A leucine set between two prolines marks a helical patch on an antibiotic biosynthesis monooxygenase from Actinomycetes. Alanines keep much of the patch flat and nonpolar, while charged residues line one end. The starting binder was a helical miniprotein of 90 residues.

Target sequence: MTAVTLMMLARIPEDGLPAFDTYENTVLPLLARYRGTLERRLRGTDDRTEIHLITFASEADYQAYRKDPERLAAAPGLQASRAEVEVFTVRDLG

Starting binder: MNVELSAEGREVLRLLKEGGIIEQYFRIVRREVRAIRALGDGITEADLAVLELRYALLRELAREYADDPEKRRRALELMRMIEEILERHQ

A model of the two together, with the target as the first chain:
Amino acid sequence: MTAVTLMMLARIPEDGLPAFDTYENTVLPLLARYRGTLERRLRGTDDRTEIHLITFASEADYQAYRKDPERLAAAPGLQASRAEVEVFTVRDLG
Amino acid sequence: MNVELSAEGREVLRLLKEGGIIEQYFRIVRREVRAIRALGDGITEADLAVLELRYALLRELAREYADDPEKRRRALELMRMIEEILERHQ
Repeated sequence: MTAVTLMMLARIPEDGLPAFDTYENTVLPLLARYRGTLERRLRGTDDRTEIHLITFASEADYQAYRKDPERLAAAPGLQASRAEVEVFTVRDLG
Repeated sequence: MNVELSAEGREVLRLLKEGGIIEQYFRIVRREVRAIRALGDGITEADLAVLELRYALLRELAREYADDPEKRRRALELMRMIEEILERHQ
């Protein structure tokens, strides 16, 4: 069983920040259901970028999180924020 | 109301079908649409944009489940609820 480490990078338009925050408040608590942990949450000082470092105990846990019905139902809020999100699988090099 | 599904919306549609979780999804969407409706005059432009995006996905779900009367009916019911809210706040 191999842990998965992900980095998320979001670029958030000025008028999309409230919708983005609402989305984050909805979906980040869901991580715990799937042995996921928000290791770091960093926001750019201009409130236009956000970075997450997230771990899951396994790939299966991550895939289950992606299919969480509450996460899926929250997607329109992220879309309405017009935030551009990228997710990378990474290795922690120390 | 002619909001088209984005690539993200089509990914959600795909994952809902793969996960076999449409019943849970309908319950969650109903709860959230009712919460927005309860805001009354407090409904924001952002809330309306979210409803339009929900409507687009529900419309595709109604098409995807054309051969399943129960699921189709539930999708159409949620679409009707959204239409009523959007009409009131034009």

Every structure and outcome here came from a computer model, and none was measured at the bench. All mutations were made in the binder, each time on the best design so far, which also served as the comparison.

The first design carried Q24P in helix 2, where the glutamine had rested against the target's P69. Predicted binding was greatly reduced, and the model could not place the binder reliably. Proline lacks a backbone NH, so it probably disturbed the helix.

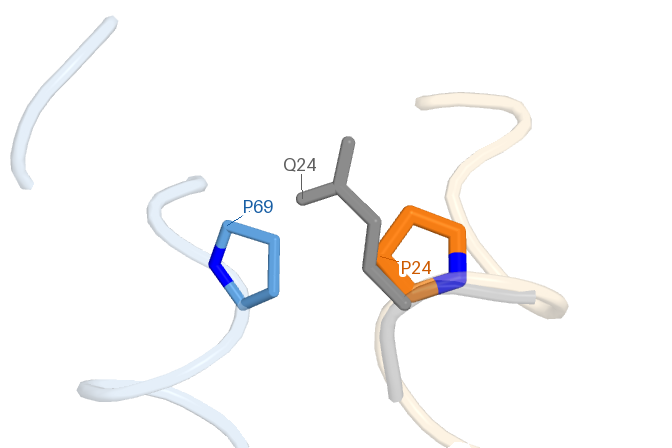
Q24P beside the target's P69, with the old side chain in gray, the new one in orange and target residues in blue. Dashes in these pictures mark polar contacts in a single prediction; the text counts only contacts that most of the models share.

I28V shortened a helix 2 side chain that lay across the target's P69, E70 and A73. The modelled interface deteriorated sharply, leaving no dependable arrangement. Valine is only one carbon smaller, but that carbon may have been needed to reach a shallow surface.

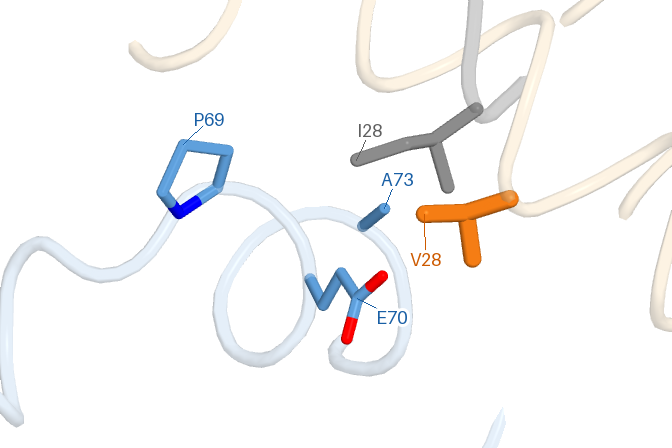
I28V with the target's P69, E70 and A73.

E8N and Y25F came together. E8 in helix 1 had leaned on the target's Q79, and Y25 in helix 2 on its A73. The pair was computed to be unfavorable. The binder moved elsewhere: N8 touched the target's R11 and hydrogen-bonded to its T49, while F25 met its M7 and F88. Contacts in a different pose could not explain why the original one was abandoned.

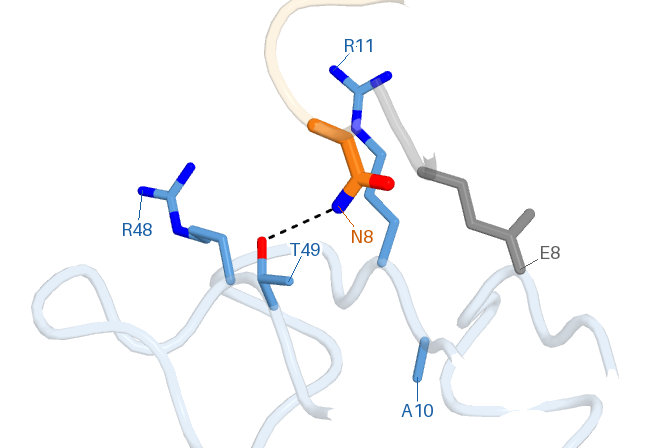
E8N near the target's A10, R11, R48 and T49, with the old binder overlaid on the new pose.

The next design combined L16W and R54Y. L16 in helix 1 had touched the target's L72, while R54 in helix 3 had hydrogen-bonded to the backbone of the target's A73 and lain against its P76. By the model, this design was far less likely to bind, and its placement was uncertain. Either large ring could have crowded the interface.

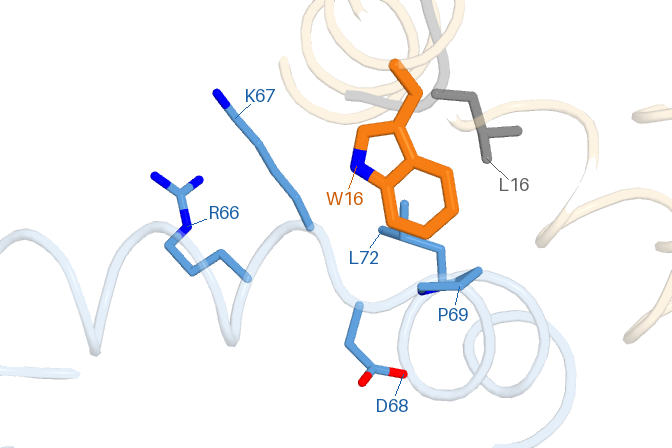
L16W overlaid on the earlier pose, near the target's K67, P69 and L72.

E32K reversed a helix 2 charge that only grazed the target's A73, and L53N replaced a helix 3 leucine covering its P76, Q79 and A80. Together they were predicted to weaken binding greatly. No trustworthy pose emerged. A polar amide seemed a poor substitute for leucine over proline and alanine, though the charge reversal may also have mattered.

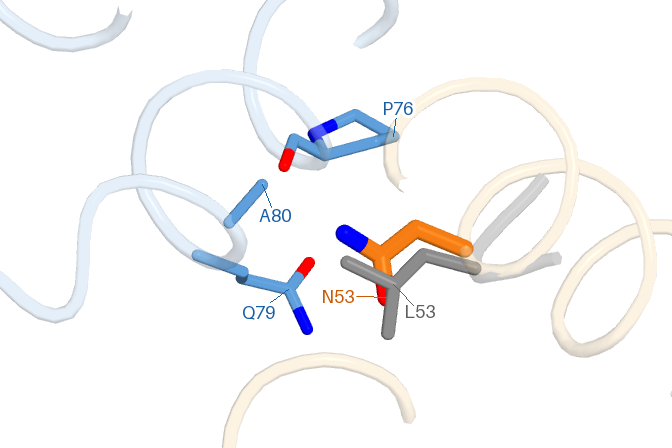
L53N overlaid on the earlier pose, with the target's P76, Q79 and A80.

Q24F returned to the glutamine beside the target's P69. It was computed to be strongly unfavorable, and the model settled on no clear complex. Aromatic rings often stack well on proline, but this spot, near the target's acidic D68 and E70, may have suited a flexible polar side chain better than either replacement.

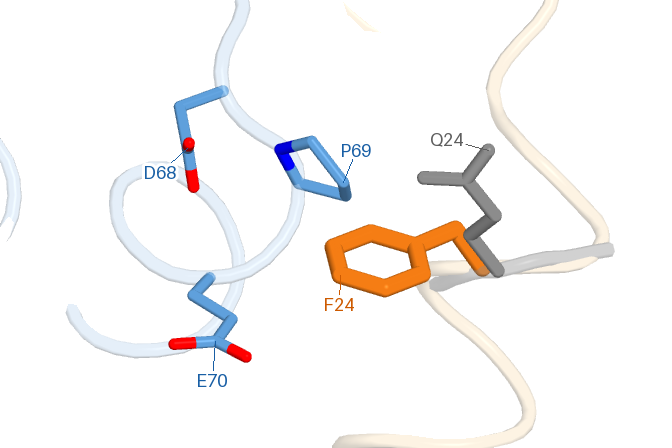
Q24F overlaid on the earlier pose, with the target's D68, P69 and E70.

L16M and E18K altered helix 1, where L16 met the target's L72 and E18 formed a salt bridge with its K67. Predicted binding fell steeply, with no reliable pose. Putting lysine opposite lysine probably turned attraction into repulsion, although methionine's share was not separated out.

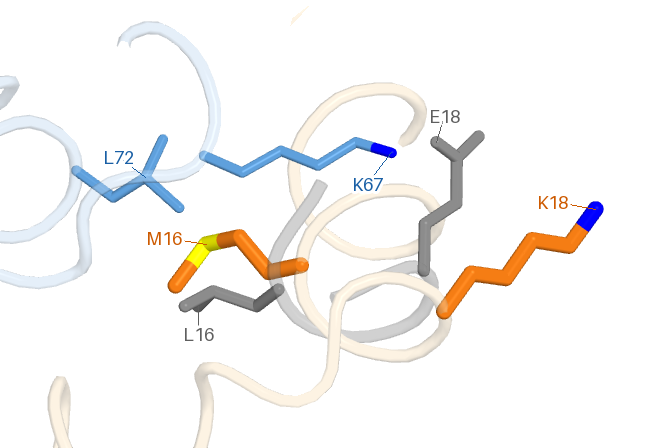
L16M and E18K overlaid on the earlier pose, with the target's K67 and L72.

E8L and E32V swapped two glutamates for nonpolar residues, the first lying against the target's Q79 and the second just brushing its A73. The modelled interface deteriorated badly, and the binder's position became uncertain. Both sat at the rim, where a charge can stay hydrated and a greasy side chain may gain little.

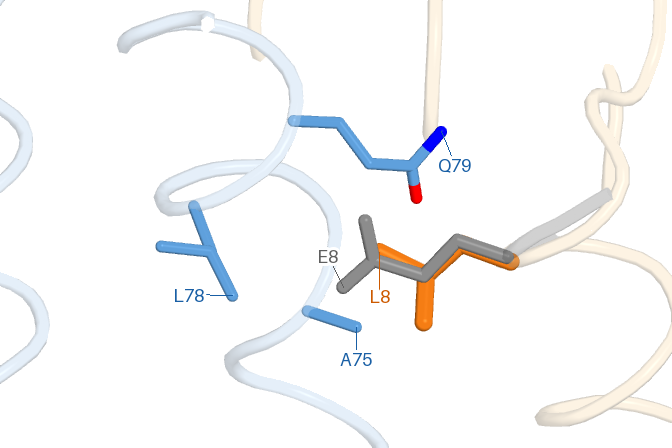
E8L overlaid on the earlier pose, near the target's A75, L78 and Q79.

A46V enlarged a helix 3 alanine that had no consistent contact with the target. Predicted binding was improved, and this became the best design so far. V46 just reached the target's A80, while the binder's L53 lost its contact there. Valine may have extended the nonpolar edge, though so light a touch hardly explained the gain.

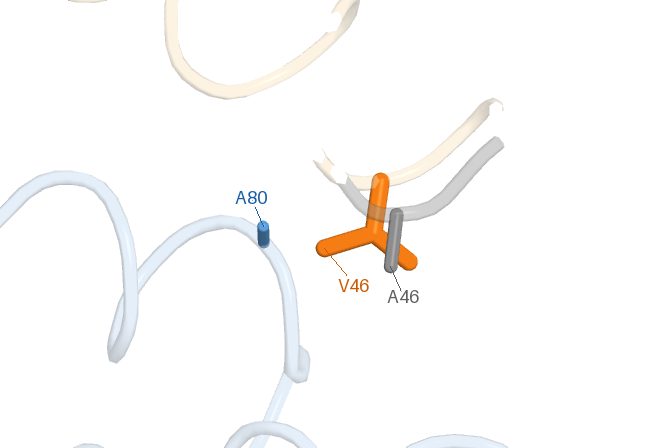
A46V beside the target's A80.

With V46 in place, L15Q and L16V changed neighboring leucines in helix 1. Both had touched the target's L72, and L15 also lay along its K67. The model judged this design much less likely to bind and gave it no firm placement. One polar and one shorter side chain probably stripped the nonpolar cover from the target's leucine.

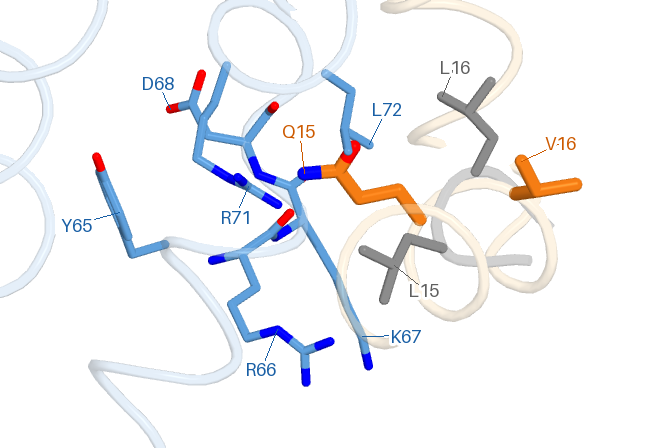
L15Q and L16V overlaid on the earlier pose, near the target's R66, K67 and L72.

I21L changed the loop residue between helices 1 and 2 that rested on the target's P69. It was predicted to weaken binding severely, and no credible pose remained. The two side chains differ only in branching, so local shape may have mattered, but the contacts did not account for so large an effect.

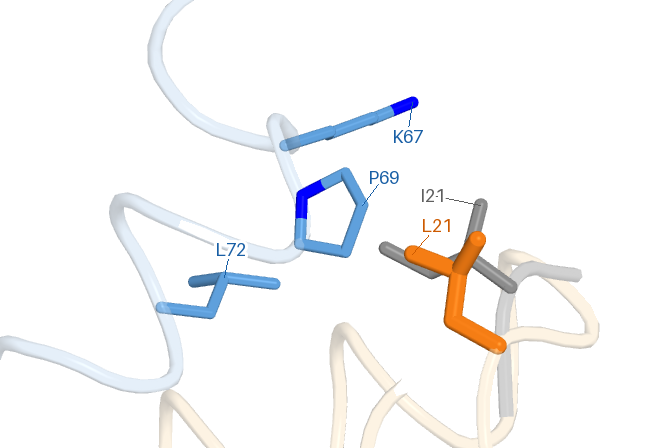
I21L with the target's K67, P69 and L72.

S6Q was paired with L15Q. S6, in the N-terminal loop, had hydrogen-bonded to the target's Q79, and L15 had lain on its K67 and L72. The combination was computed to be highly unfavorable, with the complex left unresolved. Its recurrence made glutamine at binder position 15 a suspect, although it was never tested alone.

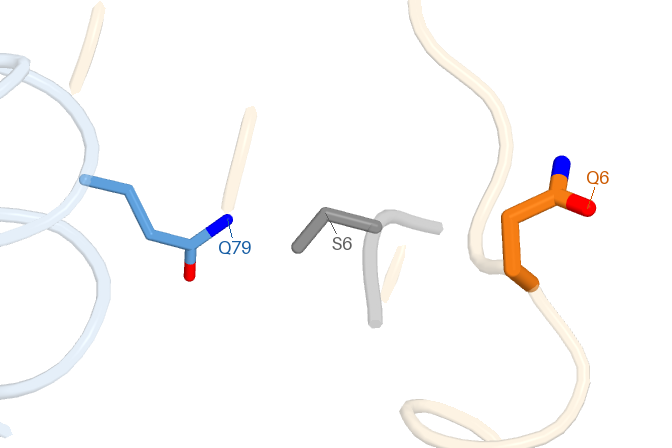
S6Q overlaid on the earlier pose, beside the target's Q79.

E8T and L15F changed the helix 1 glutamate near the target's Q79 and the leucine on its K67 and L72. Predicted binding was much reduced, and the model again could not seat the binder. Phenylalanine may have been too broad and rigid, while threonine removed a charge and tends to suit helices poorly.

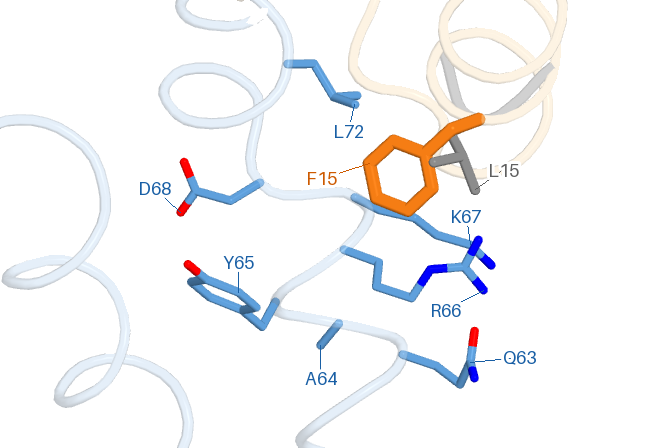
L15F overlaid on the earlier pose, near the target's R66, K67 and L72.

V50H replaced a helix 3 valine that sat on the target's P76. The modelled interface deteriorated greatly, even though H50 still touched that proline. A larger, more polar ring probably fitted poorly against the flat surface of the target's P76, G77 and A80. Keeping a contact did not guarantee keeping its quality.

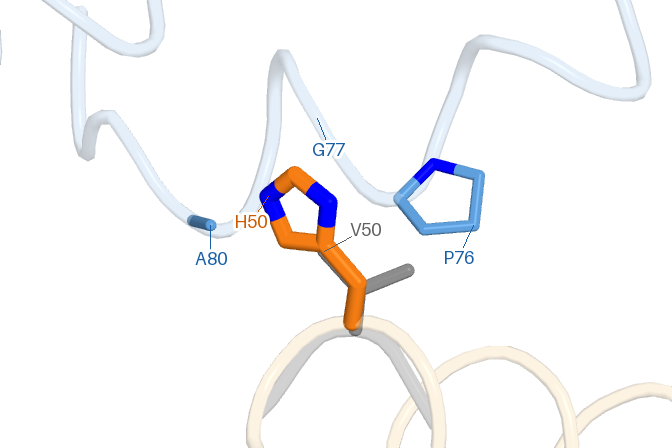
V50H with the target's P76, G77 and A80.

I28M and R54F changed the isoleucine spanning the target's P69, E70 and A73, and the arginine contacting its A73 backbone and P76. This design was far less likely to bind, by the model, and lacked a dependable pose. Methionine may have lost isoleucine's fit, or a six-membered ring may have been awkward at binder position 54, as was possible with tyrosine.

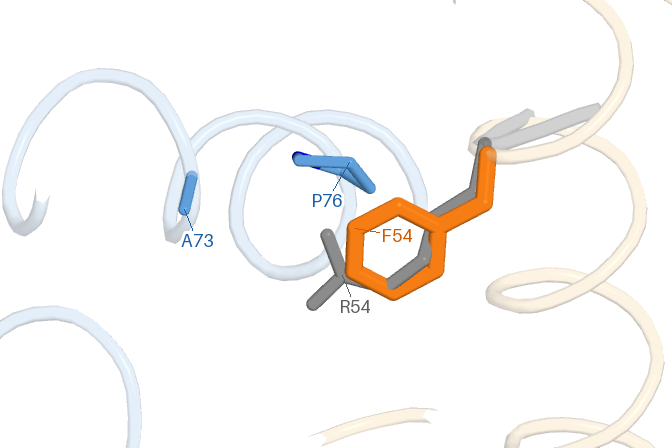
R54F overlaid on the earlier pose, with the target's A73 and P76.

S6D and R54H replaced the serine hydrogen-bonded to the target's Q79 and that same arginine. The pair was predicted to strengthen binding and joined V46 in the best design so far. D6 lay against the target's Q79, which the binder's E8 no longer touched. H54 stayed on the target's P76 without the hydrogen bond to A73, so that bond was evidently dispensable here. The binder's Y25 now reached the target's L72, and its L57 reached P76. Compact histidine may have let the helices settle closer, but neither mutation could be credited alone.

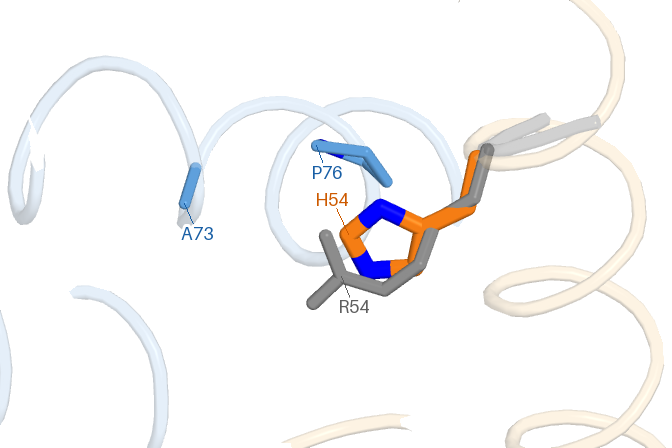
R54H with the target's A73 and P76.

A49I enlarged a helix 3 alanine that had only skimmed the target's A80. The modelled interface improved, and the mutation was carried forward. I49 now sat firmly against that alanine, probably burying more nonpolar surface. At the other end of the site, the binder's I21 lost contact with the target's P69.

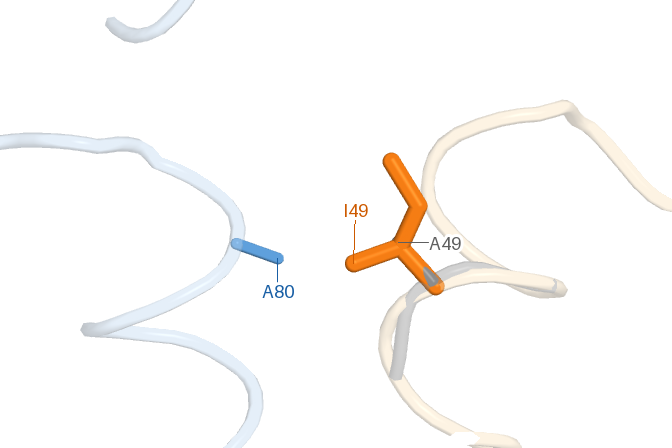
A49I beside the target's A80.

L53S changed the leucine on the target's P76 and Q79, alongside L78I in binder helix 4, which made no regular target contact. The pair was computed to be unfavorable. S53 still touched the target's P76 and hydrogen-bonded to its Q79, the binder's I21 regained the target's P69, and I78 stayed clear. However, the binder's E4 and D6 lost their backbone hydrogen bonds with the target's Q79, and its E8 lost a salt bridge with the target's R71. The new bond probably could not repay these losses and the missing leucine bulk, though L78I may have contributed.

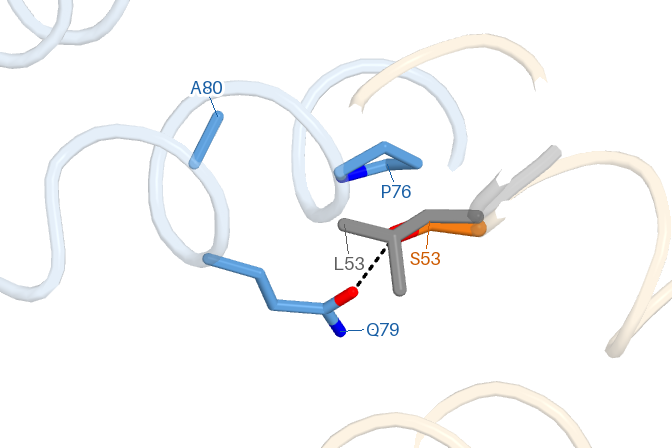
L53S with the target's P76, Q79 and A80.

L15M altered the leucine lying on the target's K67 and L72. Predicted binding was essentially unchanged, so leucine was retained. M15 kept both contacts and also reached the target's R66, while the binder's R14 no longer sat close to that like charge. Flexible, nonpolar methionine apparently did leucine's job without a net gain.

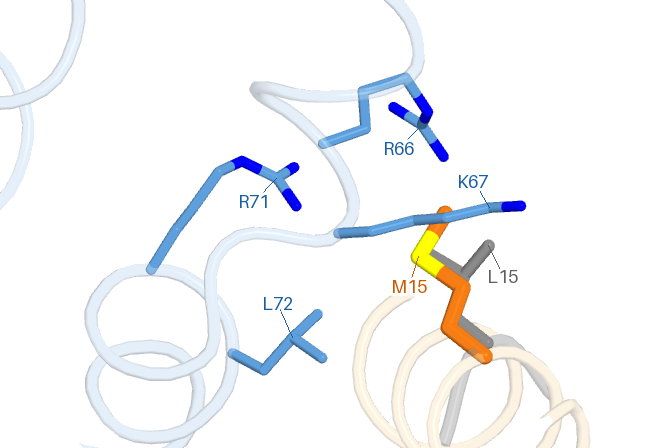
L15M with the target's R66, K67, R71 and L72.

The best design overall carried S6D, A46V, A49I and R54H. Its predicted binding was much better than that of the starting binder, and its interface was modelled with confidence.

Final binder: MNVELDAEGREVLRLLKEGGIIEQYFRIVRREVRAIRALGDGITEVDLIVLELHYALLRELAREYADDPEKRRRALELMRMIEEILERHQ

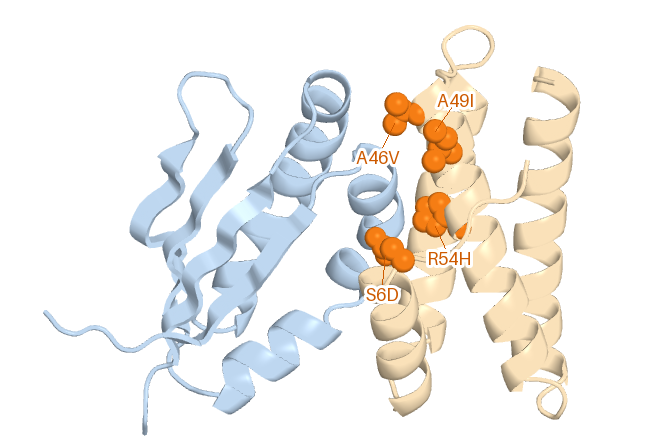
The whole final complex, with the target in pale blue, the binder in pale orange and side chains that differ from the start as orange spheres.

The predictions favor a closely fitted nonpolar face on this target. Binder V12, L15, L16 and Y25 covered the target's L72, with methionine an acceptable alternative at position 15. Binder Q24 and I28 met the target's P69, with I28 and Y25 also covering its A73. Binder V50, L53, H54 and L57 surrounded the target's P76. The clearest room for extra nonpolar bulk lay near the target's A80, where valine at binder position 46 and isoleucine at 49 each helped.

At the rim, the modelled complex paired the binder's E8, E11 and E18 with the target's R71, R66 and K67, respectively, while backbone hydrogen bonds tied the binder's N-terminal loop to the target's Q79. The predictions argue against proline or phenylalanine at binder position 24, histidine at 50, and even conservative swaps such as I21L and I28V. Less certainly, because the mutations came in pairs, they also discourage polar residues at binder positions 15 and 53, large aromatics at 15, 16 and 54, and removing the glutamates at 8 and 18.